# Editing a nanobody against a PqqD family protein

The nanobody covers a largely helical surface of its target, a PqqD family protein from Lachnospiraceae, where acidic side chains lie among hydrophobic patches and loops. Every structure and binding outcome here is computed, with no affinity measurement behind it.

Target sequence: MEIKMTRKGDFVLRQIADEYVLIPYGATAEKMNQVLTLSETAAFIYEQTGDAVSAKEIAKRLGKAYDMPAEEVQEDVNAVLETFRNYGILERV

Starting nanobody: QLQLVESGGGLVQAGGSMRLSCAASRNIIRYLMGWHRQAPGKQRELVAKILGGKIDYADSVKGRFTISRDNTKNTVYLQMNSLKVEDTAVYYCAAEPFFEIYGYWGQGTQVTVSS

Here is the predicted structure of the unmutated complex.
Amino acid sequence: MEIKMTRKGDFVLRQIADEYVLIPYGATAEKMNQVLTLSETAAFIYEQTGDAVSAKEIAKRLGKAYDMPAEEVQEDVNAVLETFRNYGILERV
Amino acid sequence: QLQLVESGGGLVQAGGSMRLSCAASRNIIRYLMGWHRQAPGKQRELVAKILGGKIDYADSVKGRFTISRDNTKNTVYLQMNSLKVEDTAVYYCAAEPFFEIYGYWGQGTQVTVSS
């Protein structure tokens, strides 16, 4: 399975205390005038999308960071990426 | 949906130990599990969280508290040692799925540390 996503629009990810927020800027902020609050794992996944990497590679990185088998988290990674795509934050390559 | 029930709270003297348990109604392997606490008149704060093999603690409890999980029992634990009066709070178990920013919370268990 080869799911690849690339970033769409202008967003910056910030951590405020133990919460993560994805903040639109530039032209994106003119169309989208609110921030998105992300879970820790969704924020981690978003951070990995800067390289236009595959969902398989993201699951490997998440598994390494959390000491979990990549295959145990693959479906969750795919679901998070699809959610980002539905919000218009990512697009499929 | 996912239900969380805390147990193990109560009264303990300063310097003592206590173990909290959080029983989940479903498998918790793919949830970030955490303990939070709220003292009277204060905001709720993170105490400890665990997902897979990654564990994080608040600075105020490092070296004294240990979070652990037993996935076969769908249970998360908080071992609290060297308790201080400032550890007095209601302790809540929480679960965070991968994307959902509002997770599941238990009703809380009171921990009171007397001097």
């Amino acid at each position: 399975m080869e799911i690849k996503m690339t970033r769409k629009g202008d967003f910056v990810l910030r951590q405020i205390a133990d919460e993560y927020v994805l903040i639109p800027y530039g032209a994106t902020a003119e169309k989208m005038n609110q921030v998105l609050t992300l879970s820790e794992t969704a924020a981690f996944i978003y951070e990995q999308t800067g390289d236009a990497v595959s969902a398989k590679e993201i699951a490997k990185r998440l598994g390494k960071a959390y000491d979990m088998p990549a295959e145990e988290v693959q479906e969750d990674v795919n679901a998070v990426l699809e959610t980002f795509r539905n919000y218009g934050i990512l697009e499929r390559v | 949906q996912l239900q969380l029930v805390e147990s193990g709270g109560g009264l303990v003297q300063a310097g003592g130990s206590m173990r909290l348990s959080c029983a989940a109604s479903r498998n918790i392997i793919r949830y970030l599990m955490g303990w939070h606490r709220q003292a009277p008149g204060k905001q709720r704060e993170l105490v400890a969280k665990i997902l897979g093999g990654k564990i994080d603690y608040a600075d105020s409890v490092k070296g004294r508290f240990t979070i652990s999980r037993d996935n076969t029992k769908n249970t998360v634990y908080l071992q609290m040692n060297s308790l201080k009066v400032e550890d007095t709070a209601v302790y809540y178990c929480a679960a965070e799925p991968f994307f959902e920013i509002y997770g599941y919370w238990g009703q809380g268990t009171q921990v009171t540390v007397s001097s």

At the start, the binder's CDR1 and CDR2 form salt bridges with target Asp76 and Glu40, respectively, while CDR3 lays two phenylalanines against the helices. Each mutant is compared with the reference, the best design so far. Edited residues always belong to the binder.

1. F99Y adds a hydroxyl to CDR3's Phe99, which rests on target Leu38, Ala42, Val80, Thr83, Phe84 and Tyr87. My read on the prediction: probably a loss in affinity. The pose shifts, and Tyr99 lies against target Asp76 instead. The hydroxyl may be poorly accommodated in the mostly nonpolar patch.

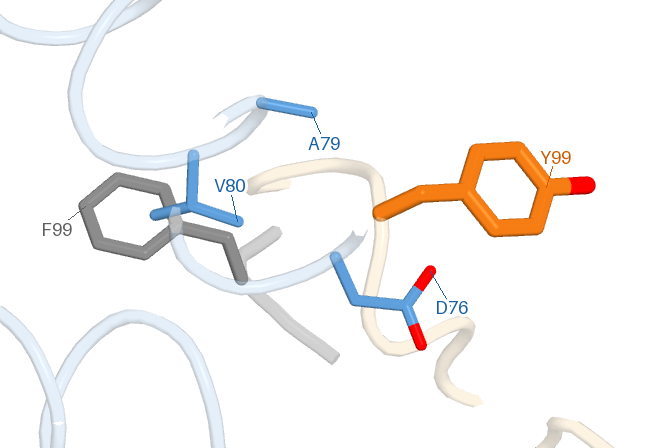
F99Y near target Asp76, Ala79 and Val80, with the old binder laid onto the new pose, the old side chain gray, the new one orange and target residues blue. Only one of the repeated predictions is pictured each time, with dashes for its possible hydrogen bonds; the text goes by what most predictions agree on, which may be fewer bonds.

2. F99W puts a larger ring in place of Phe99 on that same patch. The predicted consequence is preserved binding. Trp99 keeps the same partners, although binder Ile101 loses target Leu38. The patch seems to accept extra bulk without rewarding it, and the reference stands.

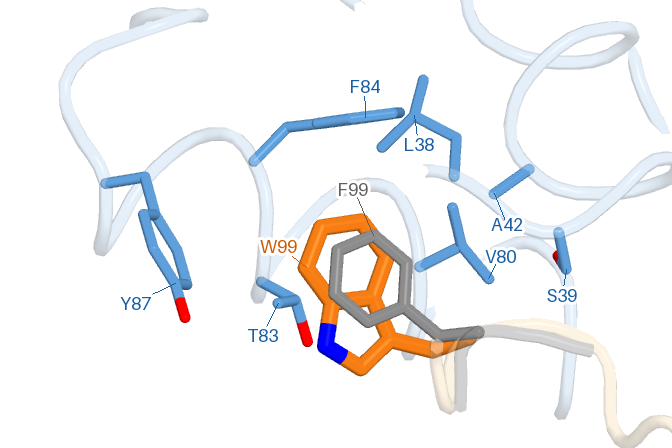
F99W among target Leu38, Ala42, Val80, Phe84 and Tyr87.

3. F98L trims CDR3's Phe98, which touches target Thr41, Leu62, Val73 and Asp76 and hydrogen-bonds through its backbone to Ser39, Thr41 and Ala42. Carrying F98L, the binder is predicted to bind far more strongly than the reference. Leu98 keeps only the packing against Thr41 and Asp76, but the pose shifts: binder Arg30 now hydrogen-bonds to the backbone of target Glu72, and framework His36 to target Asp18. Binder Lys54 loses its salt bridge to target Glu40, while binder Asp56 escapes that residue's like charge. The smaller side chain may let the whole nanobody settle better. This mutant becomes the reference.

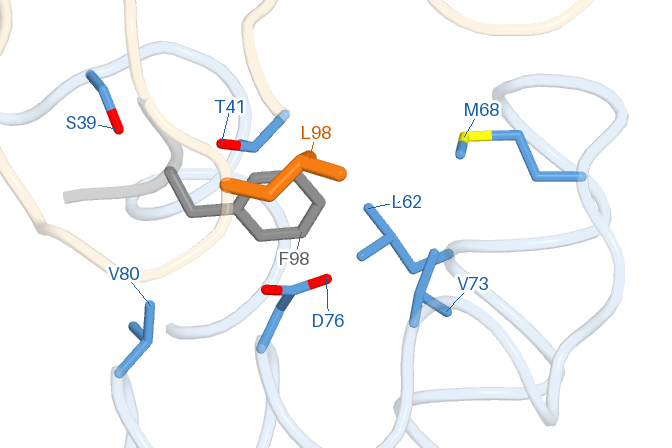
F98L beside target Thr41, Leu62, Val73 and Asp76.

4. L32I moves the branch point of CDR1's Leu32, which touches target Glu40 and Tyr66. With this edit, affinity is expected to decrease sharply. Ile32 keeps only Tyr66, and binder Gly53 loses its backbone hydrogen bond to that tyrosine. Branching nearer the backbone probably disturbs the local fit, so Leu32 stays.

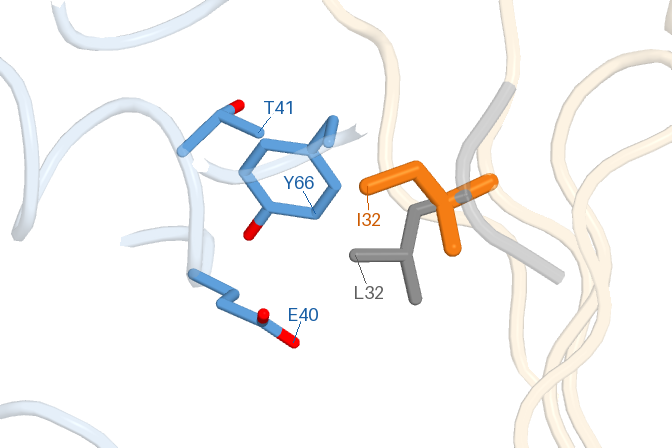
L32I with target Glu40, Thr41 and Tyr66.

5. L51I makes the same swap at CDR2's Leu51, which sits against target Tyr66 and Met68. The modelled complex holds together far less tightly than the reference. No reliable pose emerges, so contacts cannot explain the loss, and the edit is dropped.

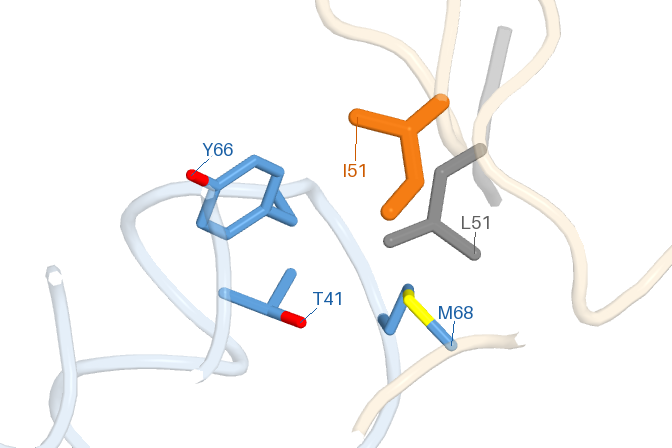
L51I with target Thr41, Tyr66 and Met68.

6. F99N puts a small amide in place of Phe99, which in the current reference leans only on target Asp76. I read this prediction as a probable gain in affinity. Asn99 also touches Asp76, and no new contact appears. A small polar group plausibly suits this acidic neighbour better than a phenyl ring does. F98L+F99N becomes the reference.

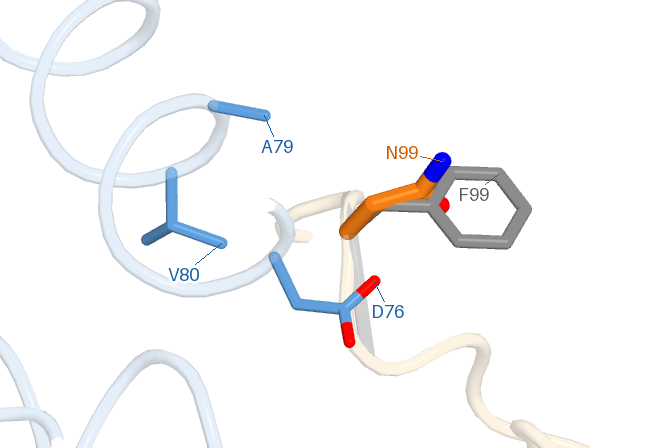
F99N near target Asp76, Ala79 and Val80.

7. K49N removes the charge of CDR2's Lys49, which lies along target Glu40 in a salt bridge. The computed consequence is unchanged binding. Asn49 hydrogen-bonds to Glu40, which may compensate for the lost ion pair. Edits that merely tie are not carried forward.

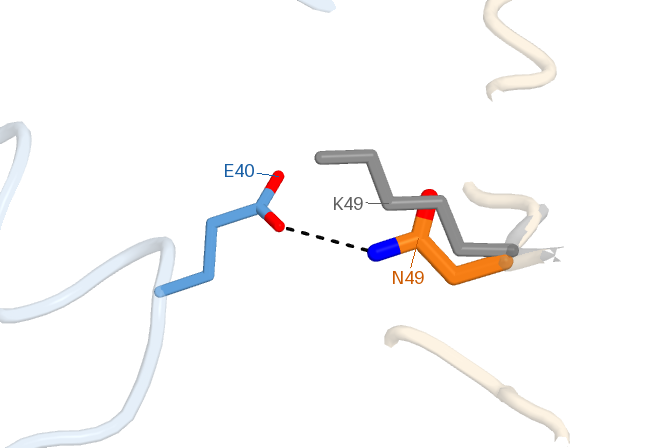
K49N opposite target Glu40.

8. Y102P replaces CDR3's Tyr102, a hydrogen-bond partner of target Tyr87. With proline, the binder's predicted interaction is far weaker than the reference's. Pro102 makes no lasting target contact, and binder Arg30 and His36 lose their hydrogen bonds to target Glu72 and Asp18. Proline's constrained backbone may reshape the loop, and the edit is discarded.

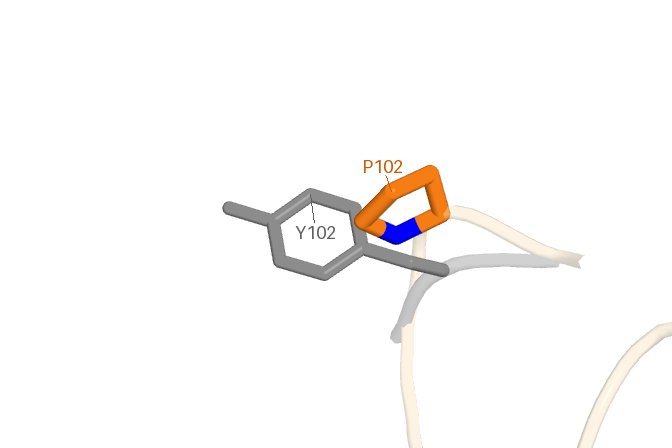
Y102P with the old binder laid onto the new pose and no target residue close enough to draw.

9. Y102F removes just the hydroxyl from Tyr102, the residue bonded to target Tyr87. In this case, predicted affinity stays put. Phe102 rests against target Leu36, Thr37 and Tyr87, suggesting that the hydrogen bond is dispensable.

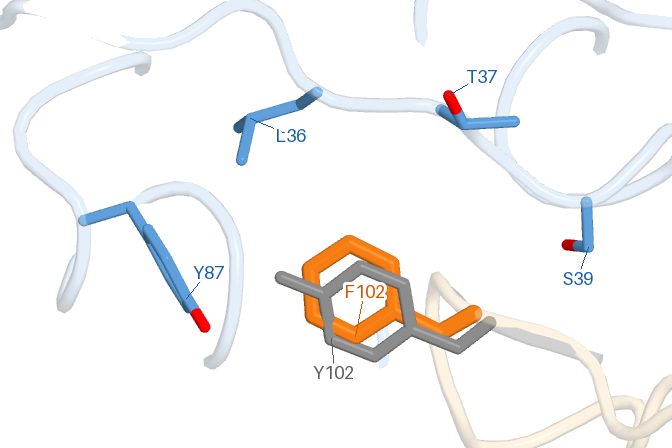
Y102F beside target Leu36, Thr37 and Tyr87.

10. N99D gives a negative charge to position 99, where asparagine touches target Asp76. The resulting complex is modelled as about as tight as the reference. Asp99 stays against Asp76 despite their like charges. Small size or polarity may matter more here than charge.

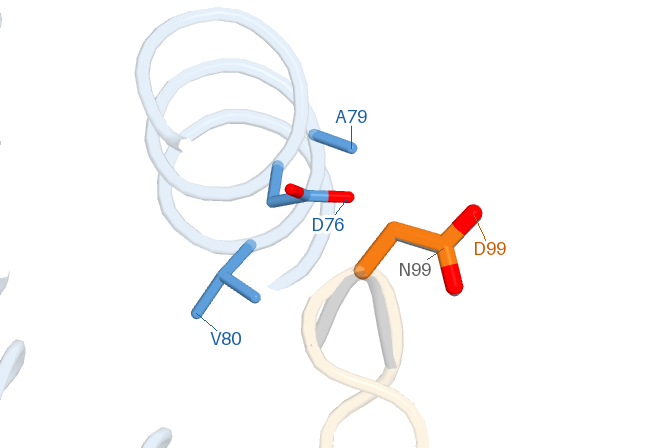
N99D near target Asp76, Ala79 and Val80.

11. G53T adds a side chain to CDR2's Gly53, which shares a backbone hydrogen bond with target Tyr66. My read on the model: probably no real difference. Thr53 loses that bond and only grazes target Asp67, so the bond does not appear essential.

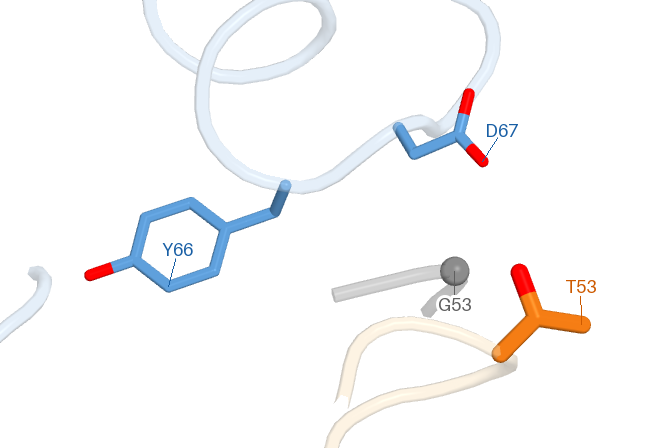
G53T next to target Tyr66 and Asp67.

12. L98F restores the ring at position 98, where leucine now touches target Thr41, Met68 and Asp76. The predicted consequence is weakened binding. Phe98 keeps those partners and adds target Val73, while binder Gly53 loses its bond to target Tyr66. That bond proved expendable in G53T, so awkward bulk is the likelier cause. Leu98 stays.

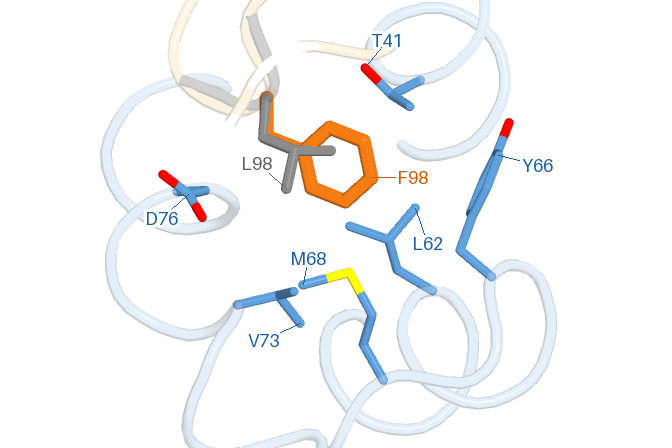
L98F among target Thr41, Met68, Val73 and Asp76.

13. Y102K puts a flexible, positive side chain in place of the tyrosine bonded to target Tyr87. Carrying it, the binder roughly matches the reference in computed binding. Lys102 only brushes target Ser39, and binder Ile101 gains target Leu36. The ring seems unnecessary too, which supports a backbone explanation for the proline result.

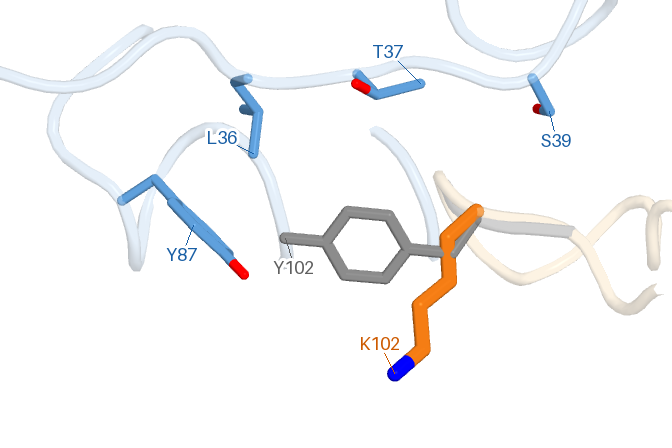
Y102K with target Leu36, Thr37, Ser39 and Tyr87.

14. L98T places a smaller, polar residue where Leu98 meets target Thr41, Met68 and Asp76. After this edit, affinity is expected to hold steady. Thr98 touches only Asp76 but hydrogen-bonds to it, perhaps offsetting the lost packing.

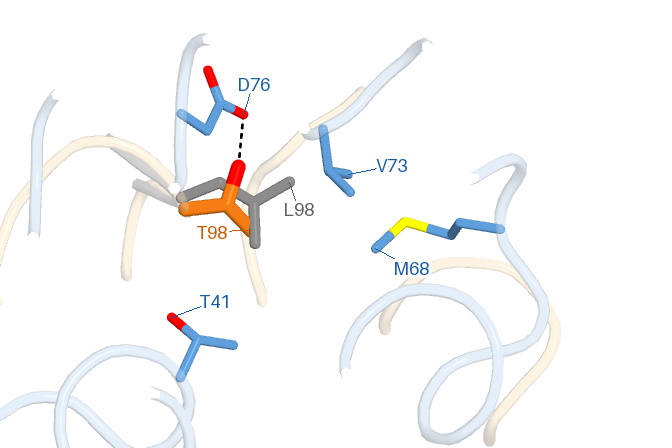
L98T beside target Thr41, Met68, Val73 and Asp76.

15. K49W exchanges Lys49, the salt-bridge partner of target Glu40, for a large aromatic residue. The predicted complex is about as tight as the reference. Trp49 lies against target Glu40 and Tyr66, where broader contact may stand in for the charge.

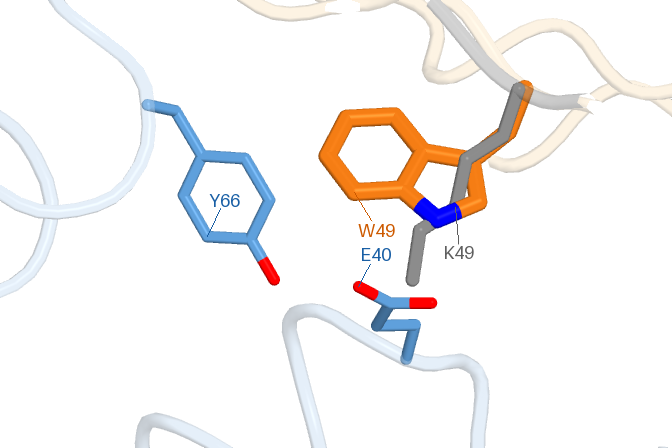
K49W against target Glu40 and Tyr66.

16. G52L enlarges CDR2's Gly52, which only skims target Tyr66, Asp67 and Met68. My reading is that predicted affinity hardly changes. Leu52 reaches Met68, but binder Leu98 loses that partner and binder Gly53 loses its bond to Tyr66. These changes may cancel.

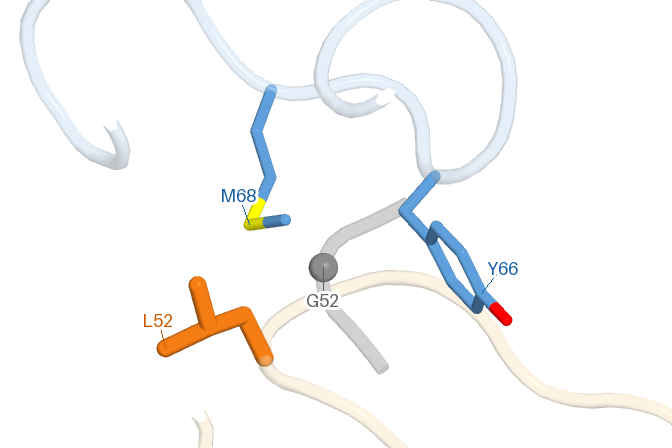
G52L near target Tyr66 and Met68.

17. L51I returns, now on F98L+F99N, where Leu51 still touches target Tyr66 and Met68. The modelled consequence is preserved binding. Ile51 keeps both partners, binder Leu98 gains target Tyr66, and the backbone of binder Glu100 bonds to target Ser39. Only F99N separates this mutant from the fifth, suggesting that one loop can affect what another tolerates, though the earlier pose was uncertain.

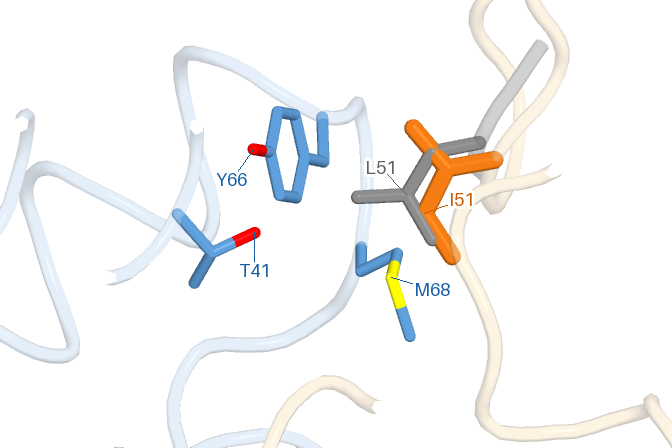
L51I beside target Thr41, Tyr66 and Met68.

18. L98E introduces an acid where Leu98 contacts target Thr41, Met68 and Asp76. With glutamate, the binder's computed interaction is far weaker than the reference's. There is no trustworthy pose to inspect, but repulsion from Asp76 and the cost of burying a charge are plausible causes. The edit is dropped.

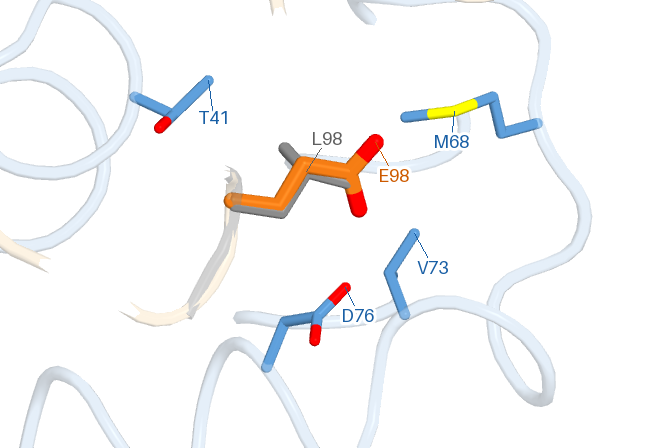
L98E with target Thr41, Met68, Val73 and Asp76.

19. K54A shortens CDR2's Lys54, which leans on target Tyr66. With alanine here, affinity is predicted to stay put. Ala54 still touches Tyr66, and the lysine's salt bridge had already gone with F98L, so its charge probably contributes little.

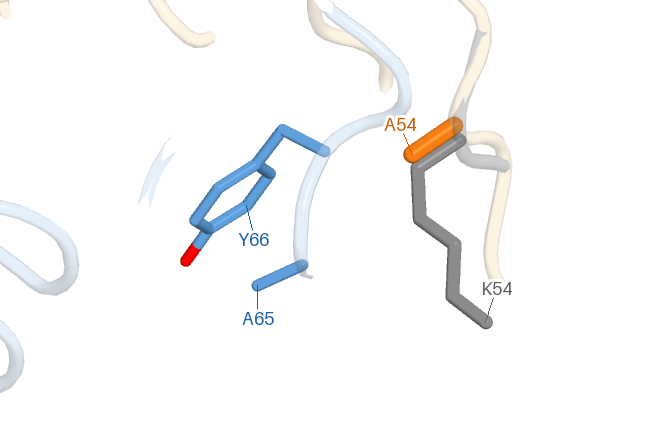
K54A next to target Ala65 and Tyr66.

The best design overall is F98L+F99N, with a confidently modelled interface and far better predicted binding than the starting nanobody.

Final nanobody: QLQLVESGGGLVQAGGSMRLSCAASRNIIRYLMGWHRQAPGKQRELVAKILGGKIDYADSVKGRFTISRDNTKNTVYLQMNSLKVEDTAVYYCAAEPLNEIYGYWGQGTQVTVSS

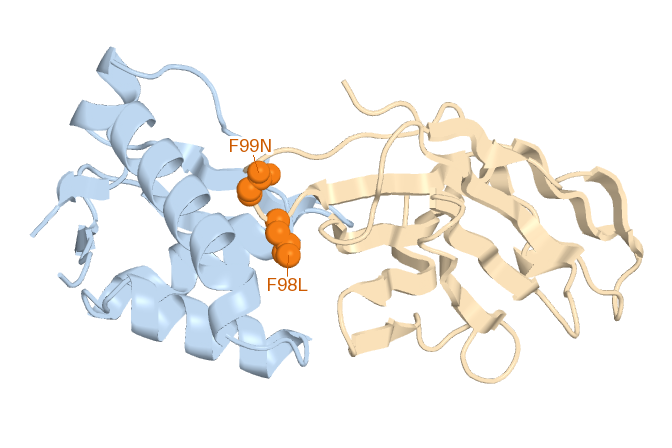
The final complex, with the target pale blue, the binder pale orange and the F98L+F99N side chains as orange spheres.

Against this target, the predictions favor modest side chains in CDR3 where it meets target Asp76. Binder position 98 does best with leucine or threonine, and with Leu98 in place, position 99 prefers asparagine or aspartate to phenylalanine. In the final model, binder Ile101 covers much of the hydrophobic patch first occupied by Phe99.

Around target Glu40, Tyr66 and Met68, the predictions favor leucine at binder position 32, and leucine is the safer choice at 51. Binder positions 49, 52, 53 and 54 tolerate the substitutions tried, and 102 accepts phenylalanine or lysine. The model also pairs binder Arg30 with target Asp76, binder His36 and Arg44 with target Asp18, and binder Glu96 with the backbone of target Glu40, although these binder positions and Ile101 remain untested.

The predictions argue against phenylalanine and especially glutamate at binder position 98, isoleucine at 32, proline at 102 and, in the starting design, tyrosine at 99. They favor side chains that appear to let the whole nanobody sit well, even when the edited residue itself touches less of the target.